Mutating a minibinder against an SH3b domain-containing protein

The target is an SH3b domain-containing protein from Alphaproteobacteria.

Target sequence: MKRPWAHLACAMLIVAAGGSADAQSGKRVPYWASLAKGEARMRVGPSLDYPASWIYQRRDLPLKVVEVYSNWRKVEDPDGTQGWMHVRLLKDEPTAIVRGGIADMRERPSTGAKLLYRLEPGVVGRVSGCSDGWCSVAVGNQRGYVPAQSLWGAIQ

Starting binder: MTLEVPADLSISEAVRLAFEQFKKKYKKKHPEATDEEVKDEFEYRMGLAWSEVVGGYIRITIEDD

Modelled complex:
């Protein structure tokens, strides 16, 4: 008589299938993306047959891609809300959002450096790199260094 | 571009009818587009579209690129 451990083989197959790769980006989930447009709908499932759950109105908003299905991407927003977006609503440009309080933007990556700006929570910036707890961030035409701990997004 | 569907349809029926309207209009401007390209464009643009209820129908507005 066969052992009941045959169900474990099915469970192992399910677990093995959970590591999705995004062939279009060449990346494995999860990976960082950002909103390509100033308005985009998130849906409860990976097709137009599912209702919209949220309308995002923030170009460059950082989003974490956590699942791939055809031309659809399941994304997580800064508040942990998840839903599906068409892949063309996303771009690969690394961005981050200020979260948890006002963030100082400084001339150099040091707490003693000249303060250039104070960034309100919800400010979104483009990230060119992060090192030693500091990220180089552009907000509009202004660039400076922001503590990585003040940011959520493509900060490594 | 605008698309109009009866407001009392199921989501699937509304999507299907909106797609047929979109396909007709899009192929006039892009006669070389494949059916797959048209479907992908529709799904993408519906993520950006405005909609409103007008009388007994839903008007869907898609901005031109």
């Amino acid at each position: 008589m066969k052992r009941p451990w045959a169900h474990l083989a099915c469970a192992m197959l399910i677990v093995a299938a959970g590591g999705s790769a995004d062939a279009q980006s060449g990346k494995r989930v999860p990976y960082w993306a950002s909103l390509a447009k100033g308005e985009a709908r998130m849906r409860v499932g990976p097709s137009l047959d599912y209702p919209a759950s949220w309308i995002y109105q923030r170009r460059d908003l950082p989003l974490k891609v956590v699942e791939v299905y055809s031309n659809w991407r399941k994304v997580e927003d800064p508040d942990g809300t998840q839903g599906w977006m068409h892949v063309r609503l996303l771009k690969d440009e690394p961005t981050a959002i200020v979260r948890g309080g006002i963030a100082d933007m400084r001339e150099r990556p040091s707490t003693g450096a000249k303060l250039l700006y104070r960034l309100e929570p919800g400010v979104v910036g483009r990230v060119s790199g992060c090192s030693d707890g500091w990220c180089s961030v552009a907000v509009g035409n202004q660039r400076g260094y922001v503590p990585a701990q003040s940011l959520w997004g493509a900060i490594q | 571009m605008t698309l109009e569907v009866p407001a009392d349809l199921s989501i699937s029926e509304a999507v299907r009818l909106a797609f047929e309207q979109f396909k007709k209009k899009y192929k006039k401007k892009h006669p070389e587009a494949t059916d797959e390209e048209v479907k992908d464009e529709f799904e993408y643009r519906m993520g950006l579209a405005w909609s409103e209820v007008v009388g007994g129908y839903i008007r869907i507005t898609i901005e031109d690129d």

Every structure and every effect on binding described here is computed rather than measured.

Q: The binder's Tyr44, in its second helix, rests against target His86, Arg88 and Leu89. How would Y44E change the interaction?

A: It is predicted to weaken it greatly, and the starting design remains the current lead. No reliable bound arrangement emerges. A small, charged glutamate probably cannot cover the surface that the ring does.

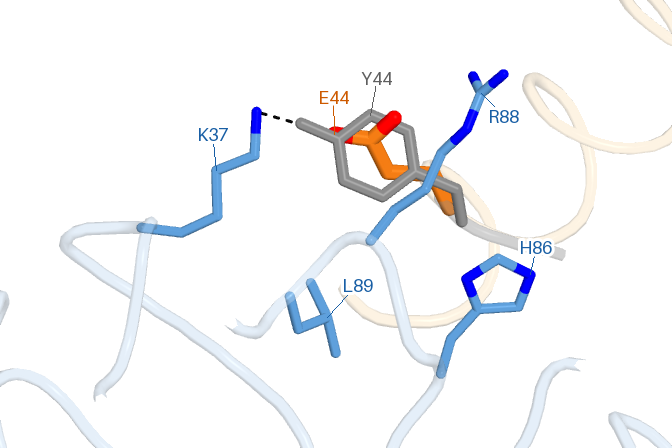
Y44E, with the old side chain in gray, the new one in orange, and target Lys37, His86, Arg88 and Leu89 in blue. In every panel, a dashed line is a polar contact in that particular model; a bond that most other predictions lack is treated as absent in the text.

Q: Next door, binder Glu43 lies against target Leu48 and Trp72. Does the E43M candidate outperform the current lead?

A: No, it is predicted to do far worse, and it cannot be placed on the target with confidence. Despite those hydrophobic neighbors, the site may need glutamate's polar tip.

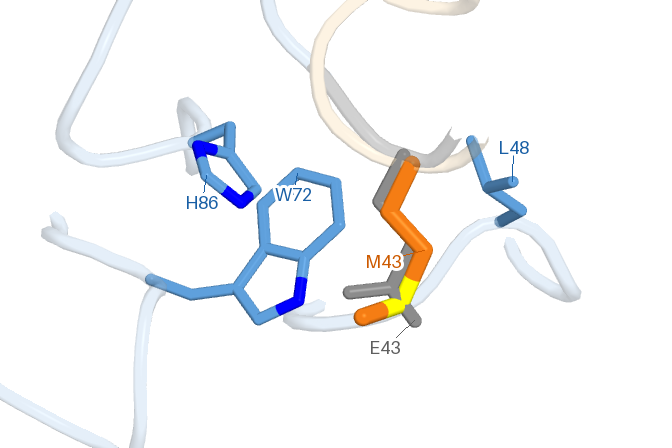
E43M beside target Leu48, Trp72 and His86.

Q: Trp50, in the binder's second strand, only grazes target Arg41. How does W50K compare with the current lead?

A: Its predicted binding is far better, and it becomes the lead. Lys50 lightly touches target Glu39 and Arg41. A positive charge near Glu39 plausibly suits this spot better than a large, little-used ring.

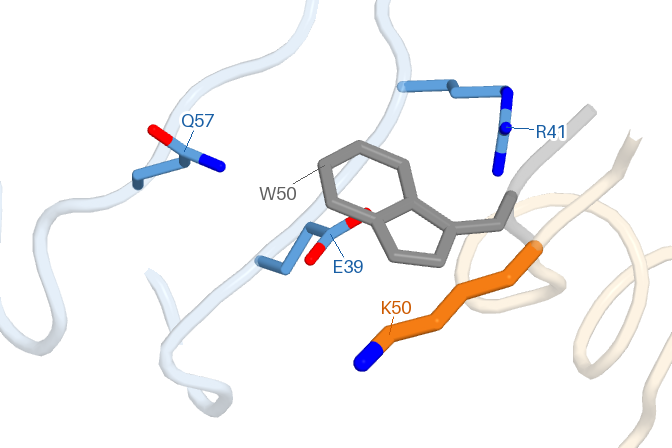
W50K with target Glu39, Arg41 and Gln57.

Q: Binder Gly47, in the second helix, forms a backbone-to-backbone hydrogen bond with target Arg41. What would G47S do to the interaction?

A: It is expected to weaken it, so glycine stays. Ser47 keeps a backbone bond to Arg41 and meets target Leu89, while binder Tyr44 gains a hydrogen bond to target Lys37. These contacts do not explain the loss.

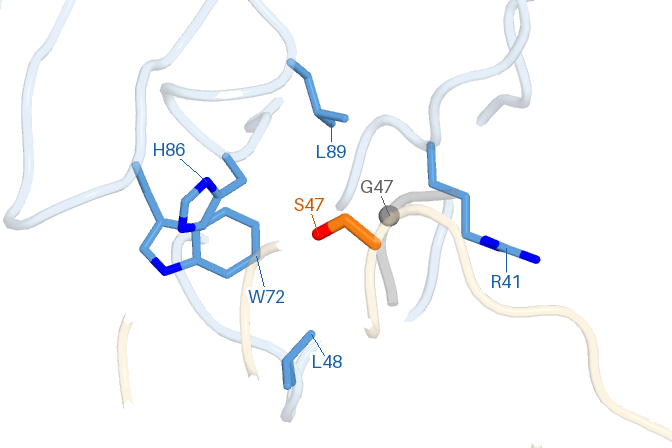
G47S among target Arg41, Leu48, Trp72, His86 and Leu89.

Q: Y44H changes the binder ring that lies against target His86, Arg88 and Leu89. Is it fair to say this beats the current lead?

A: No, predicted binding falls sharply, with no dependable placement on the target. Histidine may be too small and polar to stand in for tyrosine.

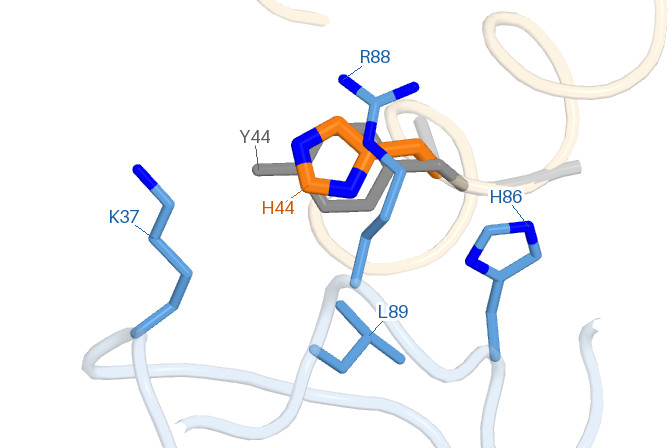
Y44H overlaid on the earlier design's pose, with target Lys37, His86, Arg88 and Leu89.

Q: Binder Lys50 brushes target Glu39 and Arg41. How should we rate K50F against the current lead?

A: It is predicted to underperform, and lysine is kept. Phe50 only skims Arg41 and no longer reaches Glu39, which fits the idea that the positive charge is useful.

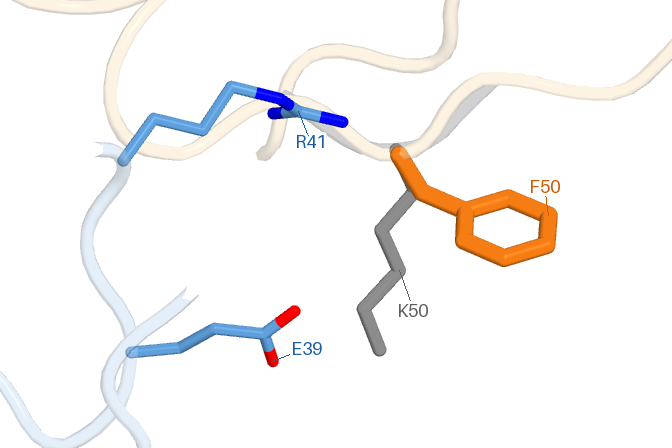
K50F near target Glu39 and Arg41.

Q: Ile11, in the binder's first helix, touches target Asp49, and Phe42, in its second, touches target Leu48. How would I11R and F42L together change binding?

A: They are predicted to strengthen it, and both enter the lead. Arg11 lies along target Asp49, Tyr50 and Pro51, though near the like charge of target Arg43, and Leu42 still meets Leu48. Binder Glu43 gains a hydrogen bond to target Trp72, while binder Asp40 loses its salt bridge to target Arg88. Arginine's reach may help, but neither mutation can be credited alone.

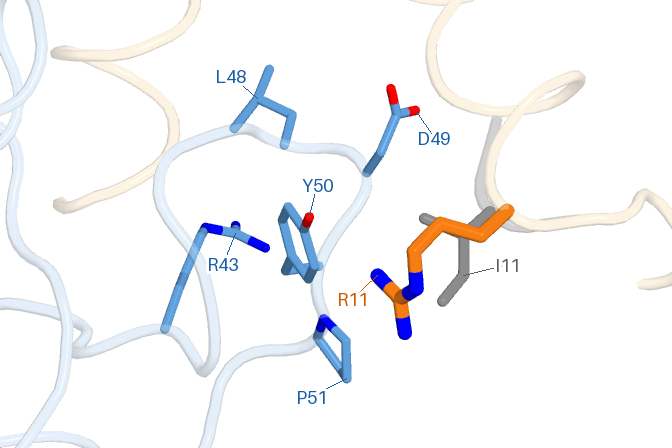
I11R with target Arg43, Leu48, Asp49, Tyr50 and Pro51.

Q: Binder Tyr44 now hydrogen-bonds to target Lys37 besides covering His86, Arg88 and Leu89. Does Y44Q outperform the current lead?

A: No, it is computed to be much worse, and how it would sit on the target is uncertain. Glutamine can form hydrogen bonds, but that apparently cannot replace a broad aromatic face.

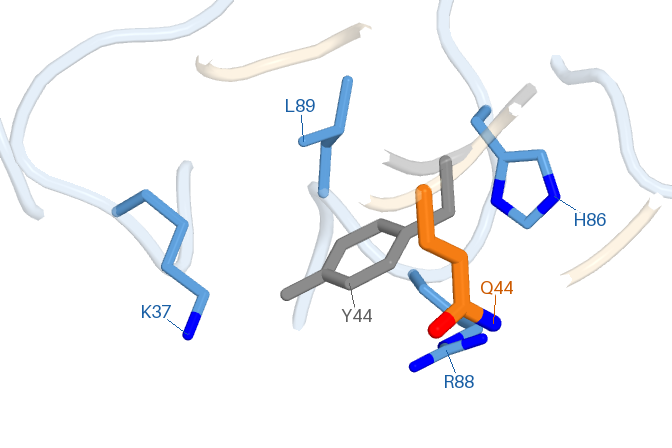
Y44Q overlaid on the earlier design's pose, with target Lys37, His86, Arg88 and Leu89.

Q: Glu41, in the binder's second helix, forms a salt bridge with target Arg88. How does E41L measure up?

A: Its predicted binding falls below the lead's. Leu41 hardly reaches Arg88. New backbone hydrogen bonds, from binder Asp40 to target His86 and from binder Met46 to target Arg41, seem not to repay the lost charge pair.

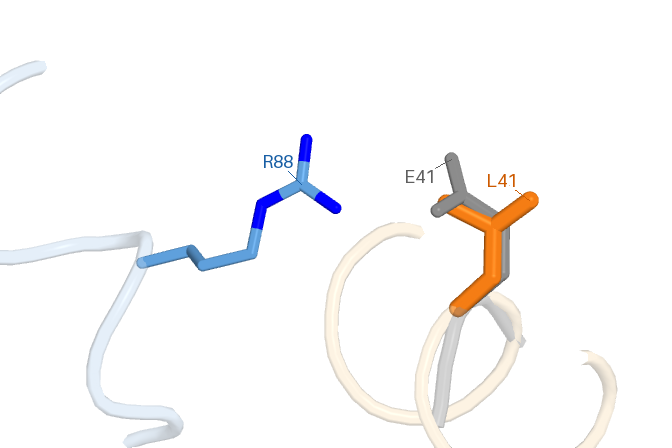
E41L beside target Arg88.

Q: Binder Leu42 and Glu43 both touch target Leu48, and Glu43 also rests against and hydrogen-bonds to target Trp72. What would L42V with E43D do to the interaction?

A: The pair is predicted to weaken it greatly. Val42 scarcely reaches Leu48, and Asp43 touches only Trp72, without the hydrogen bond. Binder Asp40 regains its salt bridge to target Arg88, but binder Arg11 parts from target Arg43, Asp49 and Tyr50. The new side chains may be too short, though their effects cannot be separated.

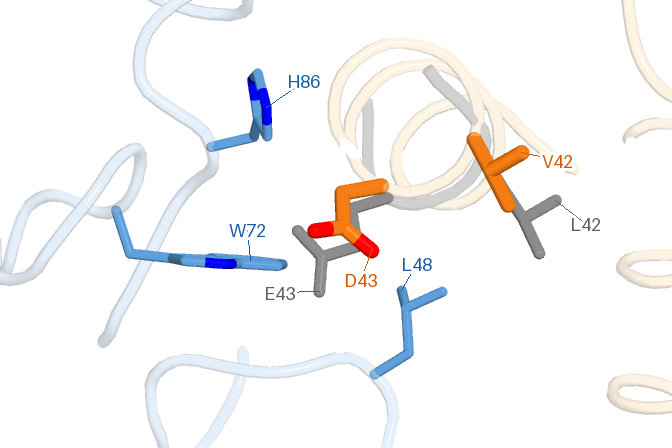
L42V and E43D with target Leu48, Trp72 and His86.

Q: Binder Ala49, in a loop, makes a backbone hydrogen bond to target Arg41, while binder Glu43 meets target Leu48 and Trp72. Is E43K with A49V better than the current lead?

A: No, it is predicted to be far worse and yields no trustworthy complex. Given the E43M result, the charge reversal is a likely cause, but valine may contribute.

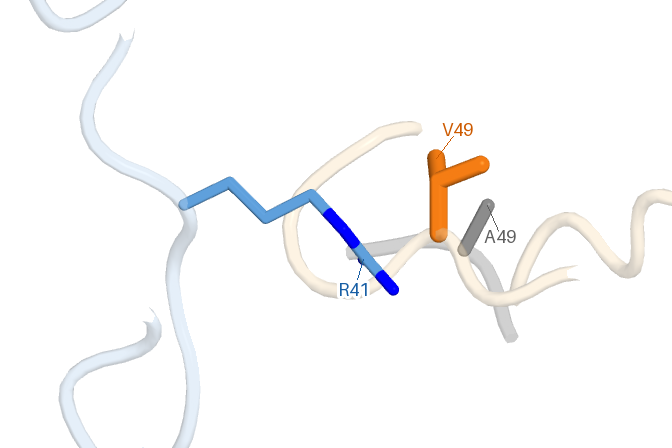
A49V overlaid on the earlier design's pose, with target Arg41.

Q: Thr2, in the binder's first strand, has no lasting contact with the target. How does T2E compare with the current lead?

A: It is expected to bind about equally well and is not carried forward. Glu2 makes no steady contact either, which probably explains the indifference.

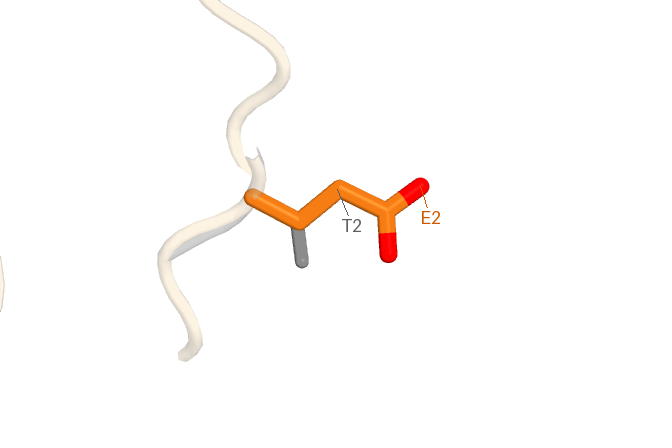
T2E, with no target residue close enough to be drawn.

Q: The binder's own Leu48, ending the second helix, sits against target Lys37 and Leu89. How would L48M change the interaction?

A: It is predicted to strengthen it, making this candidate the lead. Met48 keeps the same partners, and binder Tyr44 now also leans on Lys37. Flexible, unbranched methionine may let the neighboring groups fit more closely.

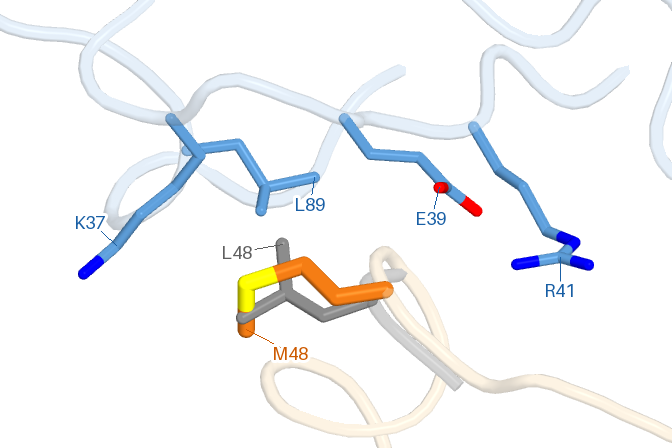
L48M with target Lys37, Glu39, Arg41 and Leu89.

Q: Binder Gly47 still bonds to the backbone of target Arg41. Does G47D outperform the current lead?

A: No, modelled binding is weaker. Asp47 keeps that bond, presses against target Arg41 and Arg43, and forms a salt bridge with Arg43. As with serine, added contacts bring no benefit, perhaps because fitting a side chain here carries a cost of its own.

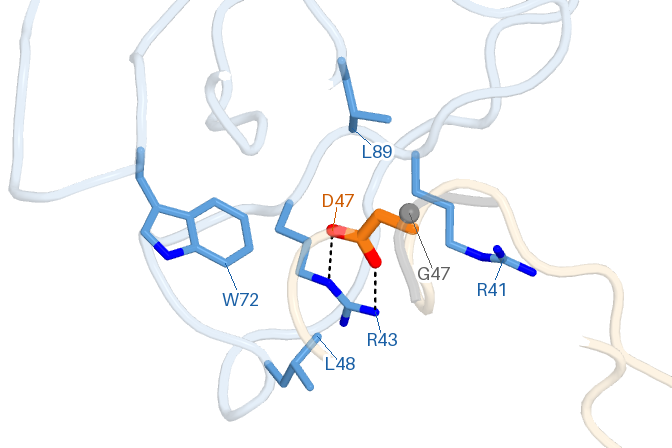
G47D among target Arg41, Arg43, Leu48, Trp72 and Leu89.

Q: Asp40, in the binder's second helix, hydrogen-bonds to target Asn71 and His86, and binder Glu43 to target Trp72. How should we rate D40H with E43K?

A: Predicted binding is far below the lead's, with no convincing bound arrangement. Removing both carboxylates probably disrupts these polar contacts, but the blame cannot be divided.

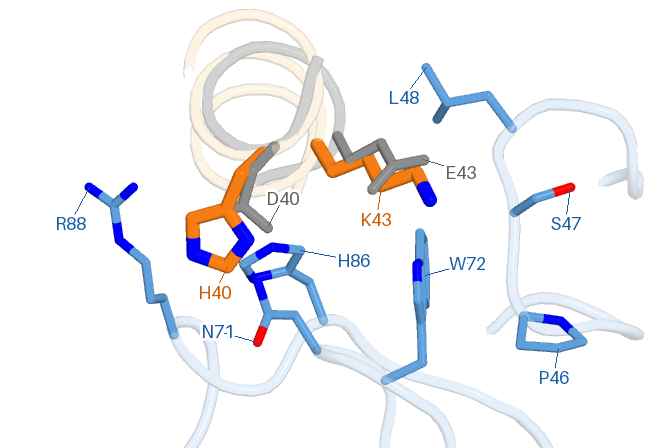
D40H and E43K overlaid on the earlier design's pose, with target residues including Leu48, Asn71, Trp72 and His86.

Q: Binder Met48 touches target Lys37 and Leu89, and binder Ala49 bonds through its backbone to target Arg41. What would M48Q with A49N do to binding?

A: They are predicted to weaken it severely. The old contacts at both positions persist, Gln48 adds a hydrogen bond to the backbone of target Glu39, and Asn49 adds one to Arg41. Binder Asp40, however, fits less closely against target Asn71. Stripping water from the new amides may cost more than their bonds return.

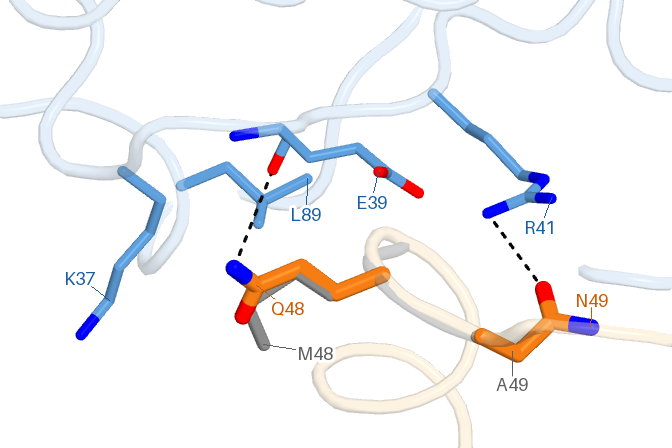
M48Q and A49N with target Lys37, Glu39, Arg41 and Leu89.

Q: Binder Arg11 lies along target Asp49, Tyr50 and Pro51, and binder Glu43 hydrogen-bonds to target Trp72. Does R11N with E43V beat the current lead?

A: No, it is predicted to fall far short. Asn11 trades arginine's contacts for hydrogen bonds to the backbone of target Leu48 and Asp49. Val43 touches target Leu48, Trp72 and His86, and binder Asp40 also settles against His86. Valine cannot hydrogen-bond to Trp72, which may matter, though either mutation could be responsible.

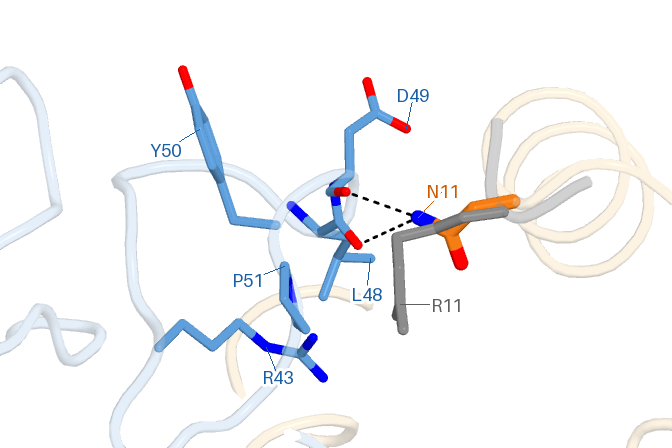
R11N with target Arg43, Leu48, Asp49, Tyr50 and Pro51.

Q: Binder Tyr44 covers target Lys37, His86, Arg88 and Leu89 and hydrogen-bonds to Lys37. How does Y44F compare with the current lead?

A: Predicted binding is on par, and tyrosine stays. Phe44 loses the hydrogen bond but covers the same residues. Set beside the glutamate, histidine and glutamine results, this suggests that the six-membered ring matters much more than the hydroxyl.

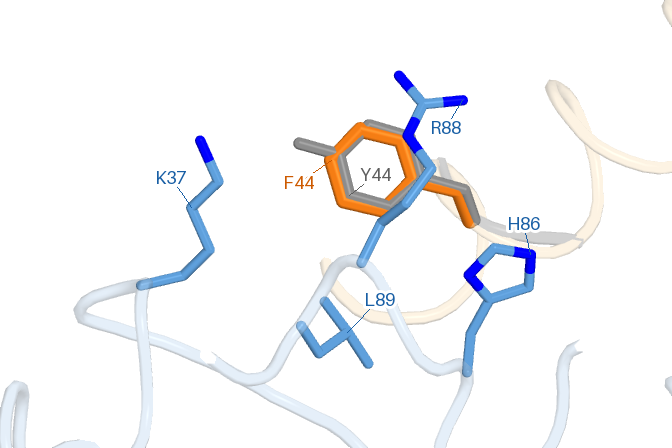
Y44F with target Lys37, His86, Arg88 and Leu89.

Q: Binder Lys50 now forms a salt bridge with target Glu39. How would K50W, restoring the starting residue, change the interaction?

A: It is expected to weaken it, so lysine remains. Trp50 loses the salt bridge and only grazes target Arg41, again suggesting that charge serves better here than aromatic bulk.

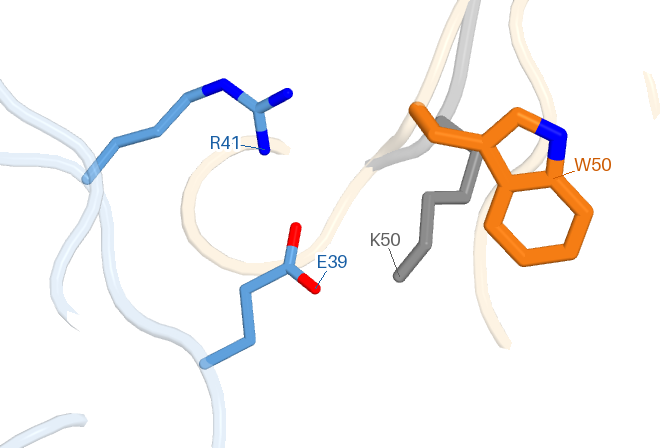
K50W near target Glu39 and Arg41.

The best design overall carries I11R, F42L, L48M and W50K. It is predicted to bind far better than the starting binder, and its interface is modelled with confidence.

Final binder: MTLEVPADLSRSEAVRLAFEQFKKKYKKKHPEATDEEVKDELEYRMGMAKSEVVGGYIRITIEDD

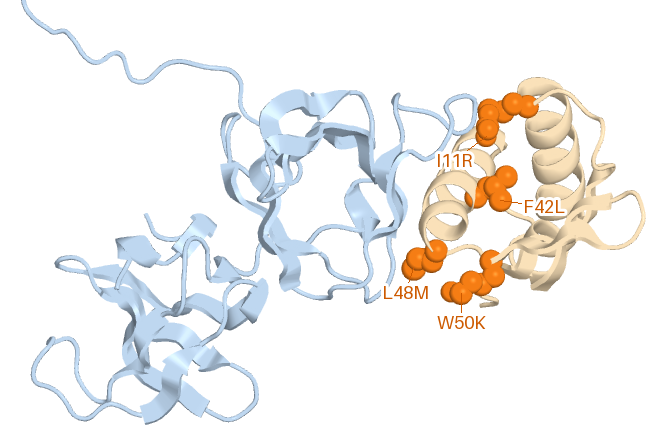
The whole final complex, with the target in pale blue, the binder in pale orange, and the side chains that differ from the start as orange spheres.

The predictions favor an interface carried by the binder's second helix. Position 44 needs tyrosine or phenylalanine against target Lys37, His86, Arg88 and Leu89. Position 43 favors glutamate, which both reaches target Leu48 and hydrogen-bonds to Trp72. Every candidate replacing it fares far worse, although only methionine is tried alone. Glycine is preferred at 47, against target Arg41, and methionine does better than leucine at 48.

Around this core, the predictions favor complementary charges: glutamate at binder position 41 for target Arg88, and lysine at 50 for target Glu39. Arginine at 11, leucine at 42, aspartate at 40 and alanine at 49 also belong to the favored binder, but their support comes only from paired mutations.

The changes to avoid, by these predictions, are smaller polar residues at 44, loss of the glutamates at 41 and 43, serine or aspartate at 47, amides at 48 and 49 together, and aromatic rings at 50. An extra hydrogen bond or salt bridge is not enough reason to keep a mutation, since several candidates gain such contacts and are still predicted to bind less well.